# Fitting a minibinder to a bacterial dTTP/UTP pyrophosphatase

This site on the dTTP/UTP pyrophosphatase of Bdellovibrio bacteriovorus sets aromatic and aliphatic side chains beside a helix rich in charged and polar groups. A binder faces the problem of covering greasy surface without stranding the neighboring polar groups away from water. No binding was measured; all structures and outcomes here are computed predictions.

Target sequence: MKPALILASESPRRKQLLSEAGFSFDVVPVKVSEIPNKNLNVNDQILDIARRKASAALPLLKSSRQDAFIVLCADTEVIFNGAPLGKPADRQDAYRILKLLSGKYHEVITAVCLVESSTGKEVSQTETTKIYFRQLTDDEIWTYIDTGEPMDKAGAYGIQGQGGKFIERFDGPFYNVVGLPIDLVKNLLSKF

Starting binder, 63 residues: MTIPFEEIFANWEARLDLHARYGVRLDDRGELHIPDPSDPRARRELRELRRQQRELRRRARRR

Predicted structure:
Amino acid sequence: MKPALILASESPRRKQLLSEAGFSFDVVPVKVSEIPNKNLNVNDQILDIARRKASAALPLLKSSRQDAFIVLCADTEVIFNGAPLGKPADRQDAYRILKLLSGKYHEVITAVCLVESSTGKEVSQTETTKIYFRQLTDDEIWTYIDTGEPMDKAGAYGIQGQGGKFIERFDGPFYNVVGLPIDLVKNLLSKF
Amino acid sequence: MTIPFEEIFANWEARLDLHARYGVRLDDRGELHIPDPSDPRARRELRELRRQQRELRRRARRR
């Protein structure tokens, strides 16, 4: 019998990606501190946050389920010059961030963490996609900020809607940019 | 790959829309599956999506 798959996430995009890829799964919401442990390198910071989600979800699921299951957790960050860019604090911060990214590349890094309930076995890995922005004019940046779209997005942009027009090219998995690197998830699942 | 990201993303969003409306999913080979192949709206929209995907691949070969 294959263990049940549980997506421990509040991300509608991760749910959509996993569903469209043909997985059967249940969803549990999970909230944890996403303050990075700055004693770790960037990839390990992102992995640590994904692991927090697993640690929060596992006890609740074990108390309510009789079956074996695998918990899937993820965390995605926008990394520029080796450091995460968070959500902008205000409109001027959104401009600063978009100006930093203009004409340069940055990285989208997703940590995937899978934990099997019956054994405690963890399999986890990061996936990276490089994103190359074209040059942006100040008028484009302010027009985009005026939509409000940047304000709840890491790196001050969203790939859905107008922010995707800033991307000149990318190098790495497309689904990682959307929110969940599906091929990596399949690969890691095969290790159970 | 020289295809604009926004075109790739729009193609994915169209696929998600077909998934939501008609249950279109990827099979084990990564090909689109229609649960009700008799639905003419689903067939027409899937043909359009597949045409768009072919055009994107053709343009990628011309870089």
């Amino acid at each position: 019998m294959k263990p049940a798959l549980i997506l421990a996430s509040e991300s509608p995009r991760r749910k959509q990606l996993l569903s469209e890829a043909g997985f059967s799964f249940d969803v549990v919401p999970v909230k944890v501190s996403e303050i990075p442990n700055k004693n770790l390198n960037v990839n390990d910071q992102i992995l640590d946050i994904a692991r927090r989600k697993a640690s929060a979800a596992l006890p609740l699921l074990k108390s309510s389920r009789q079956d074996a299951f695998i918990v899937l957790c993820a965390d995605t960050e926008v990394i520029f010059n080796g450091a995460p860019l968070g959500k902008p604090a205000d409109r001027q911060d959104a401009y600063r961030i978009l100006k930093l990214l203009s004409g340069k590349y940055h990285e989208v890094i997703t940590a995937v963490c899978l934990v099997e309930s019956s054994t405690g076995k963890e399999v986890s890995q990061t996936e990276t996609t490089k994103i190359y922005f074209r040059q942006l004019t100040d008028d484009e940046i302010w027009t985009y900020i005026d939509t409000g779209e940047p304000m709840d997005k890491a790196g001050a942009y969203g790939i859905q809607g107008q922010g995707g027009k800033f991307i000149e090219r990318f190098d790495g998995p497309f689904y990682n940019v959307v929110g969940l690197p599906i091929d990596l998830v399949k690969n890691l699942l095969s290790k159970f | 790959m020289t295809i604009p990201f926004e075109e790739i993303f729009a193609n994915w969003e169209a696929r998600l829309d077909l998934h939501a409306r008609y249950g279109v999913r990827l099979d084990d080979r990564g090909e689109l599956h229609i649960p009700d192949p008799s639905d003419p709206r689903a067939r027409r929209e899937l043909r359009e999506l597949r045409r768009q995907q072919r055009e994107l691949r053709r343009r990628a070969r011309r870089r």

Each mutant is built on and compared with the reference, the best design so far. The first reference is the starting binder, which cannot be placed on the target with confidence.

## 1. H19Y

Applied to this binder, H19Y is predicted to be neutral for binding, and it is not kept. With either ring at this position in the first helix, the binder's placement is too uncertain to interpret.

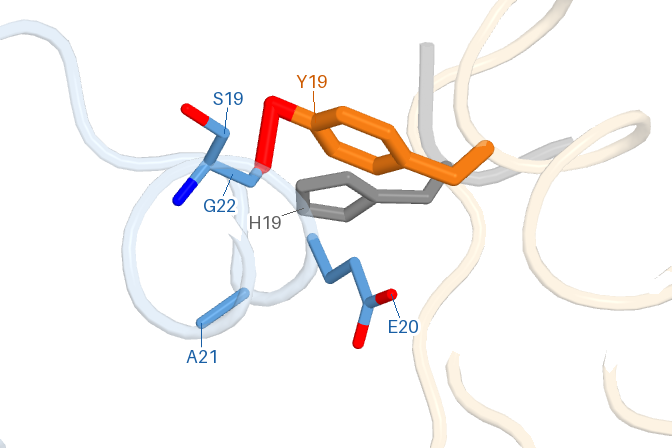
H19Y near target Ser19, Glu20, Ala21 and Gly22, with the old binder overlaid on the new pose, the old side chain gray, the new one orange and target residues blue. The close-ups each come from a single predicted structure, whose polar contacts are dashed; some don't hold up in repeat predictions, and the text doesn't count them.

## 2. I8G+L26F

I8G+L26F leaves predicted affinity as poor as before, and the reference stands. Removing a side chain from the first helix while enlarging one in the first strand still yields no credible complex.

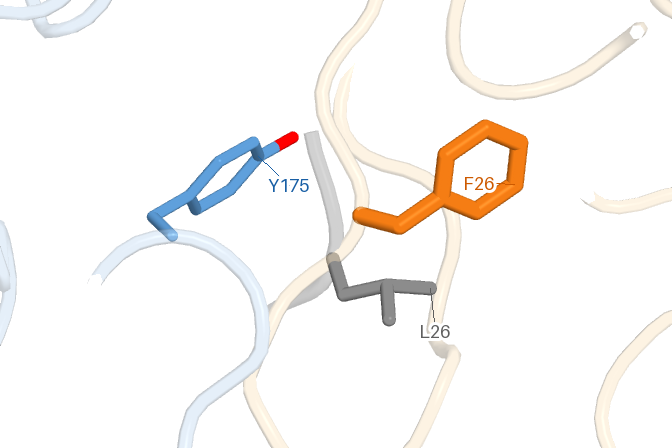
L26F near target Tyr175, with the old binder overlaid on the new pose.

## 3. E6A

The modeled complex suggests that E6A slightly tightens binding, and this mutant becomes the reference. The binder now has a definite position, with Ala6 of its first helix grazing target Gly164 and Lys165. A methyl group may fit there more easily than a carboxylate, though there is no reliable earlier pose for comparison.

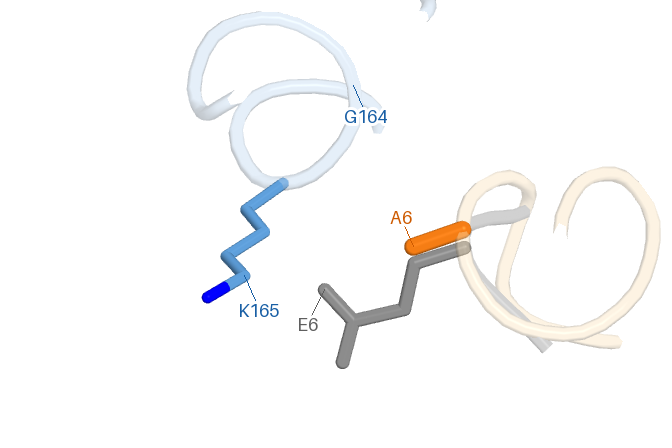
E6A with target Gly164 and Lys165.

## 4. H19Y

On this reference, the H19Y mutant's engagement with the target likely fades, and it is dropped. Binder His19 hydrogen-bonds to target Ser19 and rests against target Glu20, whereas tyrosine leaves the pose uncertain. The longer phenol probably cannot reproduce the imidazole's bonding geometry.

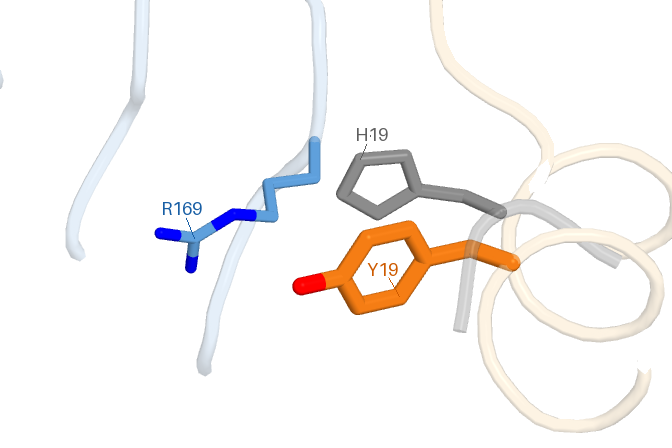
H19Y near target Arg169, with the old binder overlaid on the new pose.

## 5. R15K+R63N

R15K+R63N is a predicted regression from the reference and is not kept. Binder Arg15 forms a salt bridge with target Glu20 and a hydrogen bond to target Tyr175, while the terminal Arg63 only brushes target Asp171. The mutant has no dependable placement. Lysine keeps the charge but lacks the broad guanidinium that can serve both partners, a plausible cause that this pairing does not isolate.

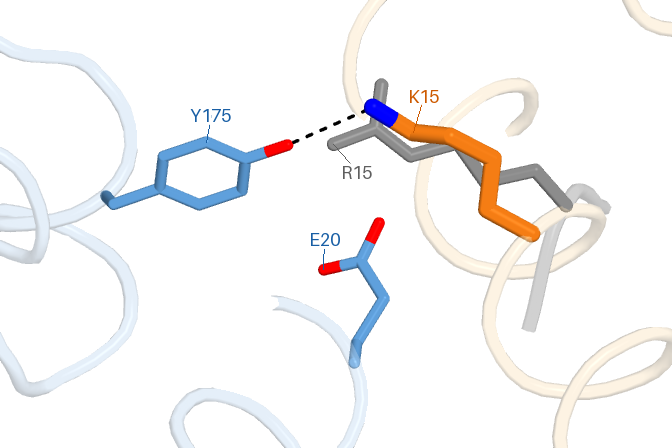
R15K with target Glu20 and Tyr175.

## 6. I8V+E13Y

For I8V+E13Y, the computed binding verdict is roughly steady, and the reference stays. Binder Ile8 lies against target Phe170 and Phe174, and binder Glu13 hydrogen-bonds to target Gln160. The mutant cannot be placed reliably, so contacts do not explain the similar outcome.

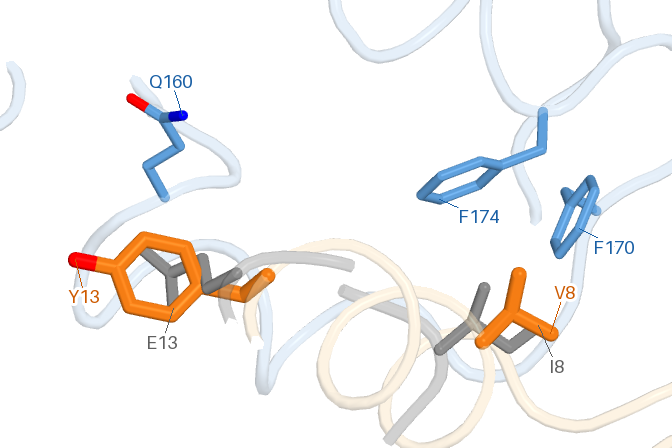
I8V+E13Y with target Gln160, Phe170 and Phe174.

## 7. I8L

I8L is predicted to benefit binding and is carried forward. Leucine meets the same target rings as isoleucine, Phe170 and Phe174. Elsewhere, binder Phe9 and Trp12 gain contact with target Arg13, while binder Asp27 loses a backbone hydrogen bond to target Lys186. Leucine branches farther from the backbone and generally suits helices better, which may help this helix settle.

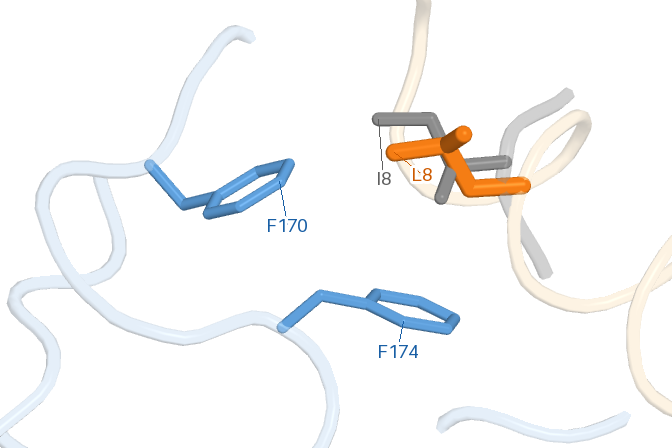
I8L with target Phe170 and Phe174.

## 8. W12L+A20E

W12L+A20E slightly improves predicted affinity, and both substitutions are kept. Binder Trp12 spans target Arg13, Leu17, Phe174 and Val178 and hydrogen-bonds to target Glu20; the smaller Leu12 sits against Phe174, Tyr175 and Val178. The binder's new Glu20 just reaches target Gln16, where alanine makes no lasting contact.

Binder Glu13 also trades its hydrogen bond to target Gln160 for a salt bridge with Arg13, and binder Leu16 closes onto target Leu17 and Glu20. Removing the bulky indole may let these neighbors approach, but neither substitution can be credited alone.

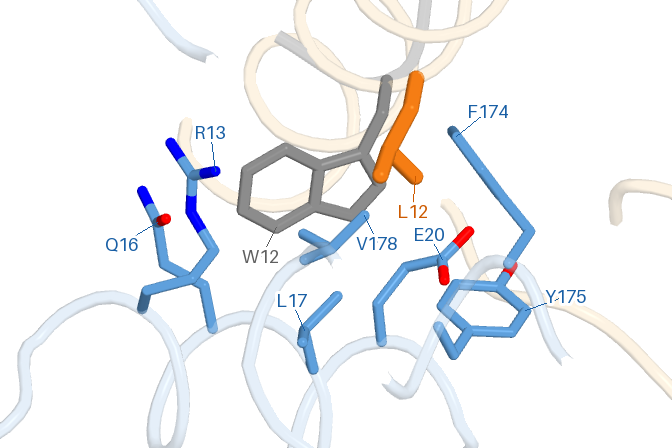
W12L with target Arg13, Gln16, Leu17, Glu20, Phe174, Tyr175 and Val178.

## 9. L16R+R25H

Modeling suggests that L16R+R25H greatly loosens binding, so it is discarded. In the reference, binder Leu16 nestles against target Gln16, Leu17 and Glu20, and binder Arg25 leans on that same glutamate from the first strand. The mutant loses its defined pose, perhaps because a long, charged side chain replaces a sheltered leucine, although R25H may contribute.

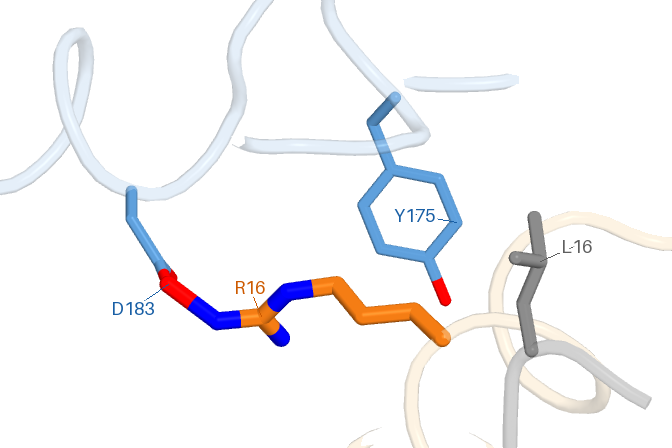
L16R near target Tyr175 and Asp183, with the old binder overlaid on the new pose.

## 10. H19F

With H19F, engagement likely weakens, and the reference is unchanged. Phenylalanine keeps contact with target Glu20 but cannot hydrogen-bond to target Ser19. Binder Ile3 gains target Lys165 and Ile167, and binder Leu12 exchanges target Tyr175 for Leu17. Meanwhile, binder Glu13 loses its salt bridge and Arg15 its packing against target Glu20. Together with the tyrosine result, this suggests that an aromatic ring alone does not replace histidine.

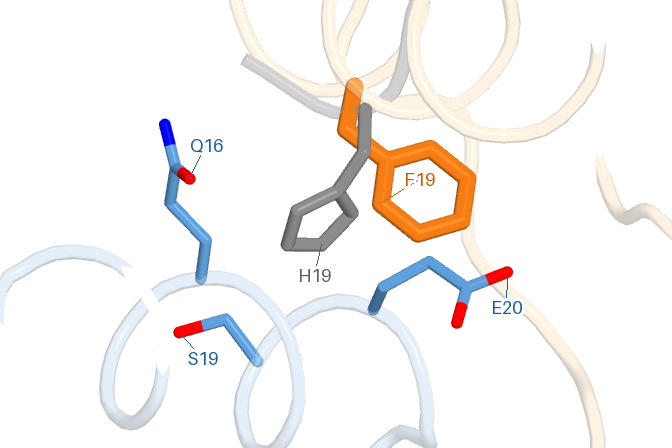
H19F with target Gln16, Ser19 and Glu20.

## 11. H19D

H19D is a large predicted step back from the reference and is rejected. Histidine's contacts with target Ser19 and Glu20 give way to an unresolved pose. Aspartate is shorter and would put a negative charge beside that glutamate, so repulsion is a reasonable inference.

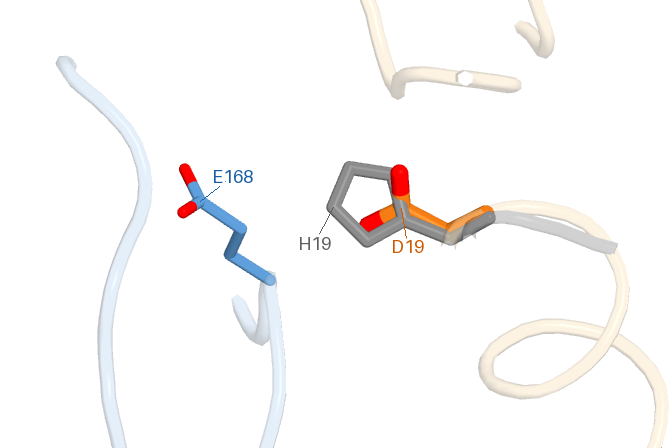
H19D near target Glu168, with the old binder overlaid on the new pose.

## 12. I3V+L26I

The computed verdict on I3V+L26I is improved binding, making it the reference. Neither residue at binder loop position 3 holds a target contact. Binder Ile26, like leucine, lies against target Glu20 and shares a backbone-to-backbone hydrogen bond with it. Binder Asp28 gains a salt bridge to target Lys186, so the benefit may be indirect; the substituted residues' own contacts do not explain it.

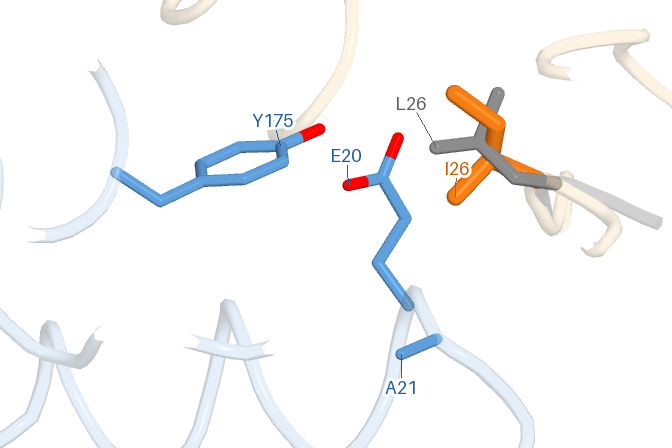
L26I with target Glu20, Ala21 and Tyr175.

## 13. H19F+R25E

H19F+R25E is predicted to be strongly detrimental and is not retained. It removes binder His19's hydrogen bond to target Ser19 and reverses the charge of binder Arg25, which skims target Ser19, Glu20 and Gly22. No trustworthy pose remains. An acid near target Glu20 may compound the cost already seen for phenylalanine.

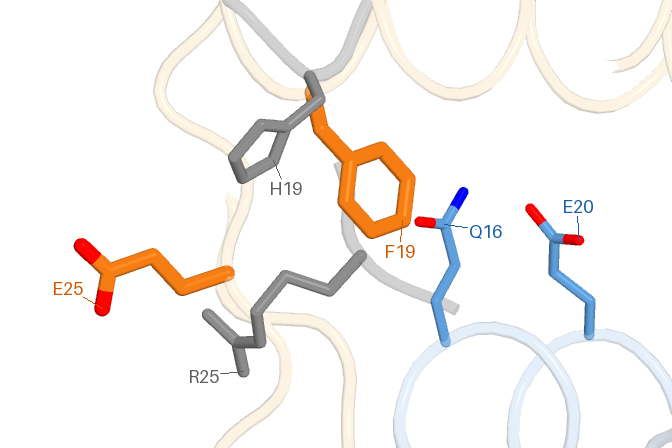
H19F+R25E near target Gln16 and Glu20, with the old binder overlaid on the new pose.

## 14. E20N+R25N

E20N+R25N weakens predicted affinity and is set aside. Binder Glu20 now rests against target Gln16 and hydrogen-bonds to it, whereas the shorter asparagine scarcely reaches it. Binder Asn25 stays at the fringe of target Ser19, Glu20 and Gly22, and binder Arg15 loses packing against target Glu20. Lost reach at position 20 or lost charge at 25 could be responsible.

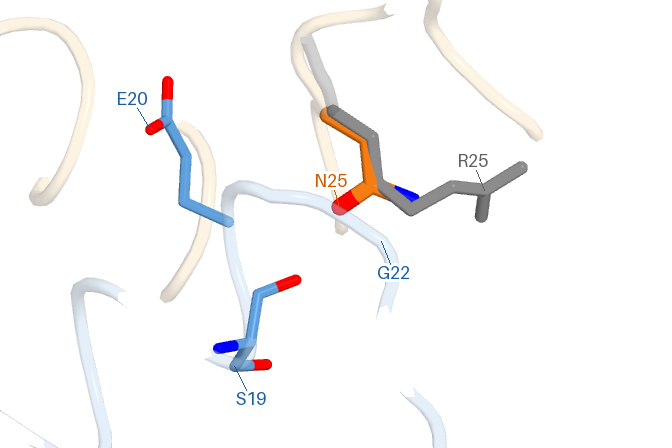
R25N with target Ser19, Glu20 and Gly22.

## 15. F5A+H19T

Modeling suggests that F5A+H19T loosens binding severely, and the reference stands. Binder Phe5 covers target Ile159, Ile167, Phe170, Phe174 and Val177, far more nonpolar surface than alanine could. Threonine is also probably too short to reproduce His19's bond to target Ser19. The mutant's placement is uncertain, and the two losses cannot be separated.

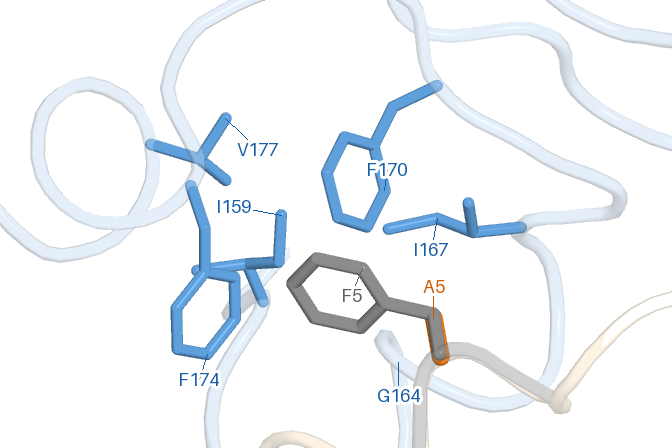
F5A with target Ile159, Gly164, Ile167, Phe170, Phe174 and Val177.

## 16. R25E

The R25E mutant's engagement likely fades, so arginine stays. Both side chains make only glancing contact with target Ser19, Glu20 and Gly22. Electrostatics acts beyond touching distance, and a preference for positive charge near target Glu20 would fit this result and the paired histidine, asparagine and glutamate substitutions.

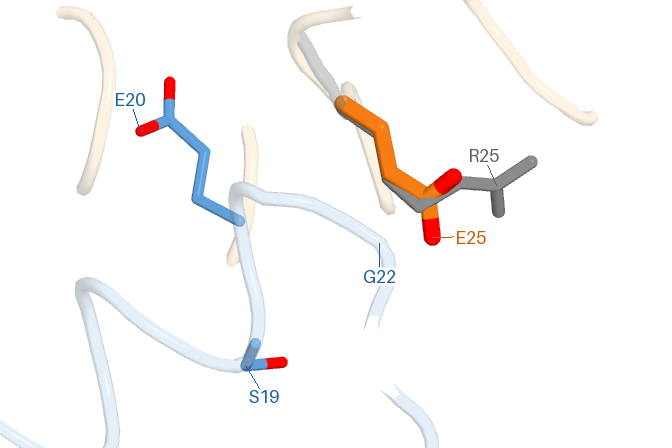
R25E with target Ser19, Glu20 and Gly22.

## 17. E13Y+D28E

E13Y+D28E is a large predicted regression and is dropped. Binder Tyr13 lies against target Arg13 and Gln160 and hydrogen-bonds to the latter, but gives up glutamate's salt bridge to Arg13. Binder Glu28 fails to keep aspartate's bridge to target Lys186. Binder Phe5 also loses target Val177, Leu16 loses target Arg13, and binder Glu20 loses its hydrogen bond to target Gln16. The new ring's contacts apparently do not repay these combined losses.

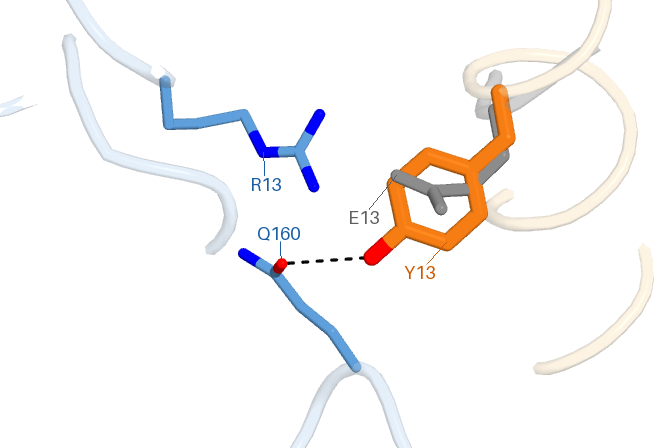
E13Y with target Arg13 and Gln160.

## 18. N11Y

For N11Y, the computed verdict is improved binding, and it is kept. Neither residue at this helix position contacts the target consistently. Binder Leu16 loses contact with target Arg13, and binder Ile26 loses both its packing and its backbone hydrogen bond with target Glu20. The contacts do not explain the gain.

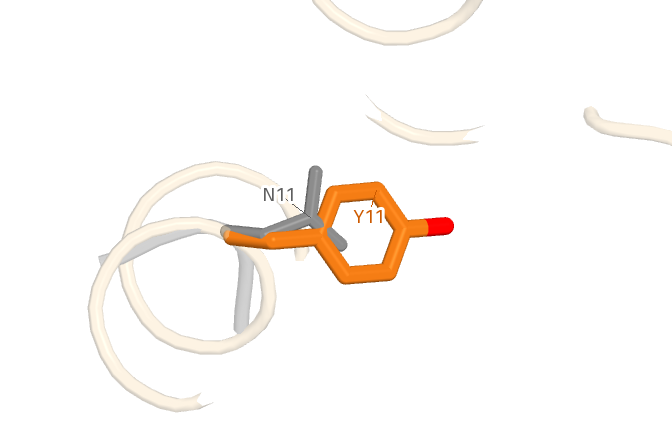
N11Y, with no target residue close enough to be drawn.

## What the predictions favor

The best design carries I3V+E6A+I8L+N11Y+W12L+A20E+L26I. It is predicted to bind far better than the start, with moderate confidence in its interface.

Final sequence: MTVPFAELFAYLEARLDLHERYGVRIDDRGELHIPDPSDPRARRELRELRRQQRELRRRARRR

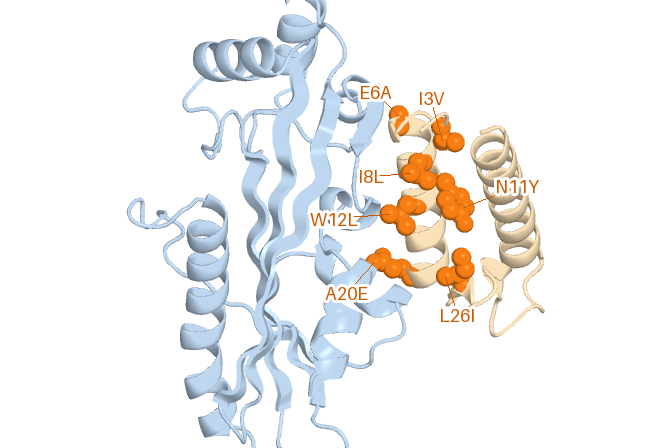
The final complex, with the target pale blue, the binder pale orange and side chains that differ from the start shown as orange spheres.

The predictions favor a binder helix that runs from hydrophobic to polar contacts. Binder Phe5, Leu8, Phe9 and Leu12 cover the patch around target Phe174. Leucine is preferred to isoleucine at 8, while support for Phe5 and Leu12 comes from paired substitutions, and Phe9 is untested.

Farther along, binder Glu13 pairs with target Arg13 and Gln160, and binder Arg15 with target Glu20 and Tyr175. Binder Leu16 supplies nonpolar contact around target Leu17, His19 hydrogen-bonds to target Ser19, and binder Glu20 bonds to target Gln16.

The predictions most directly disfavor replacing His19 with a larger ring, or placing an acid at binder position 19 or 25, near target Glu20. Paired substitutions also caution against shrinking Phe5, putting a charge at 16, or disturbing the salt bridges made by binder positions 13, 15 and 28.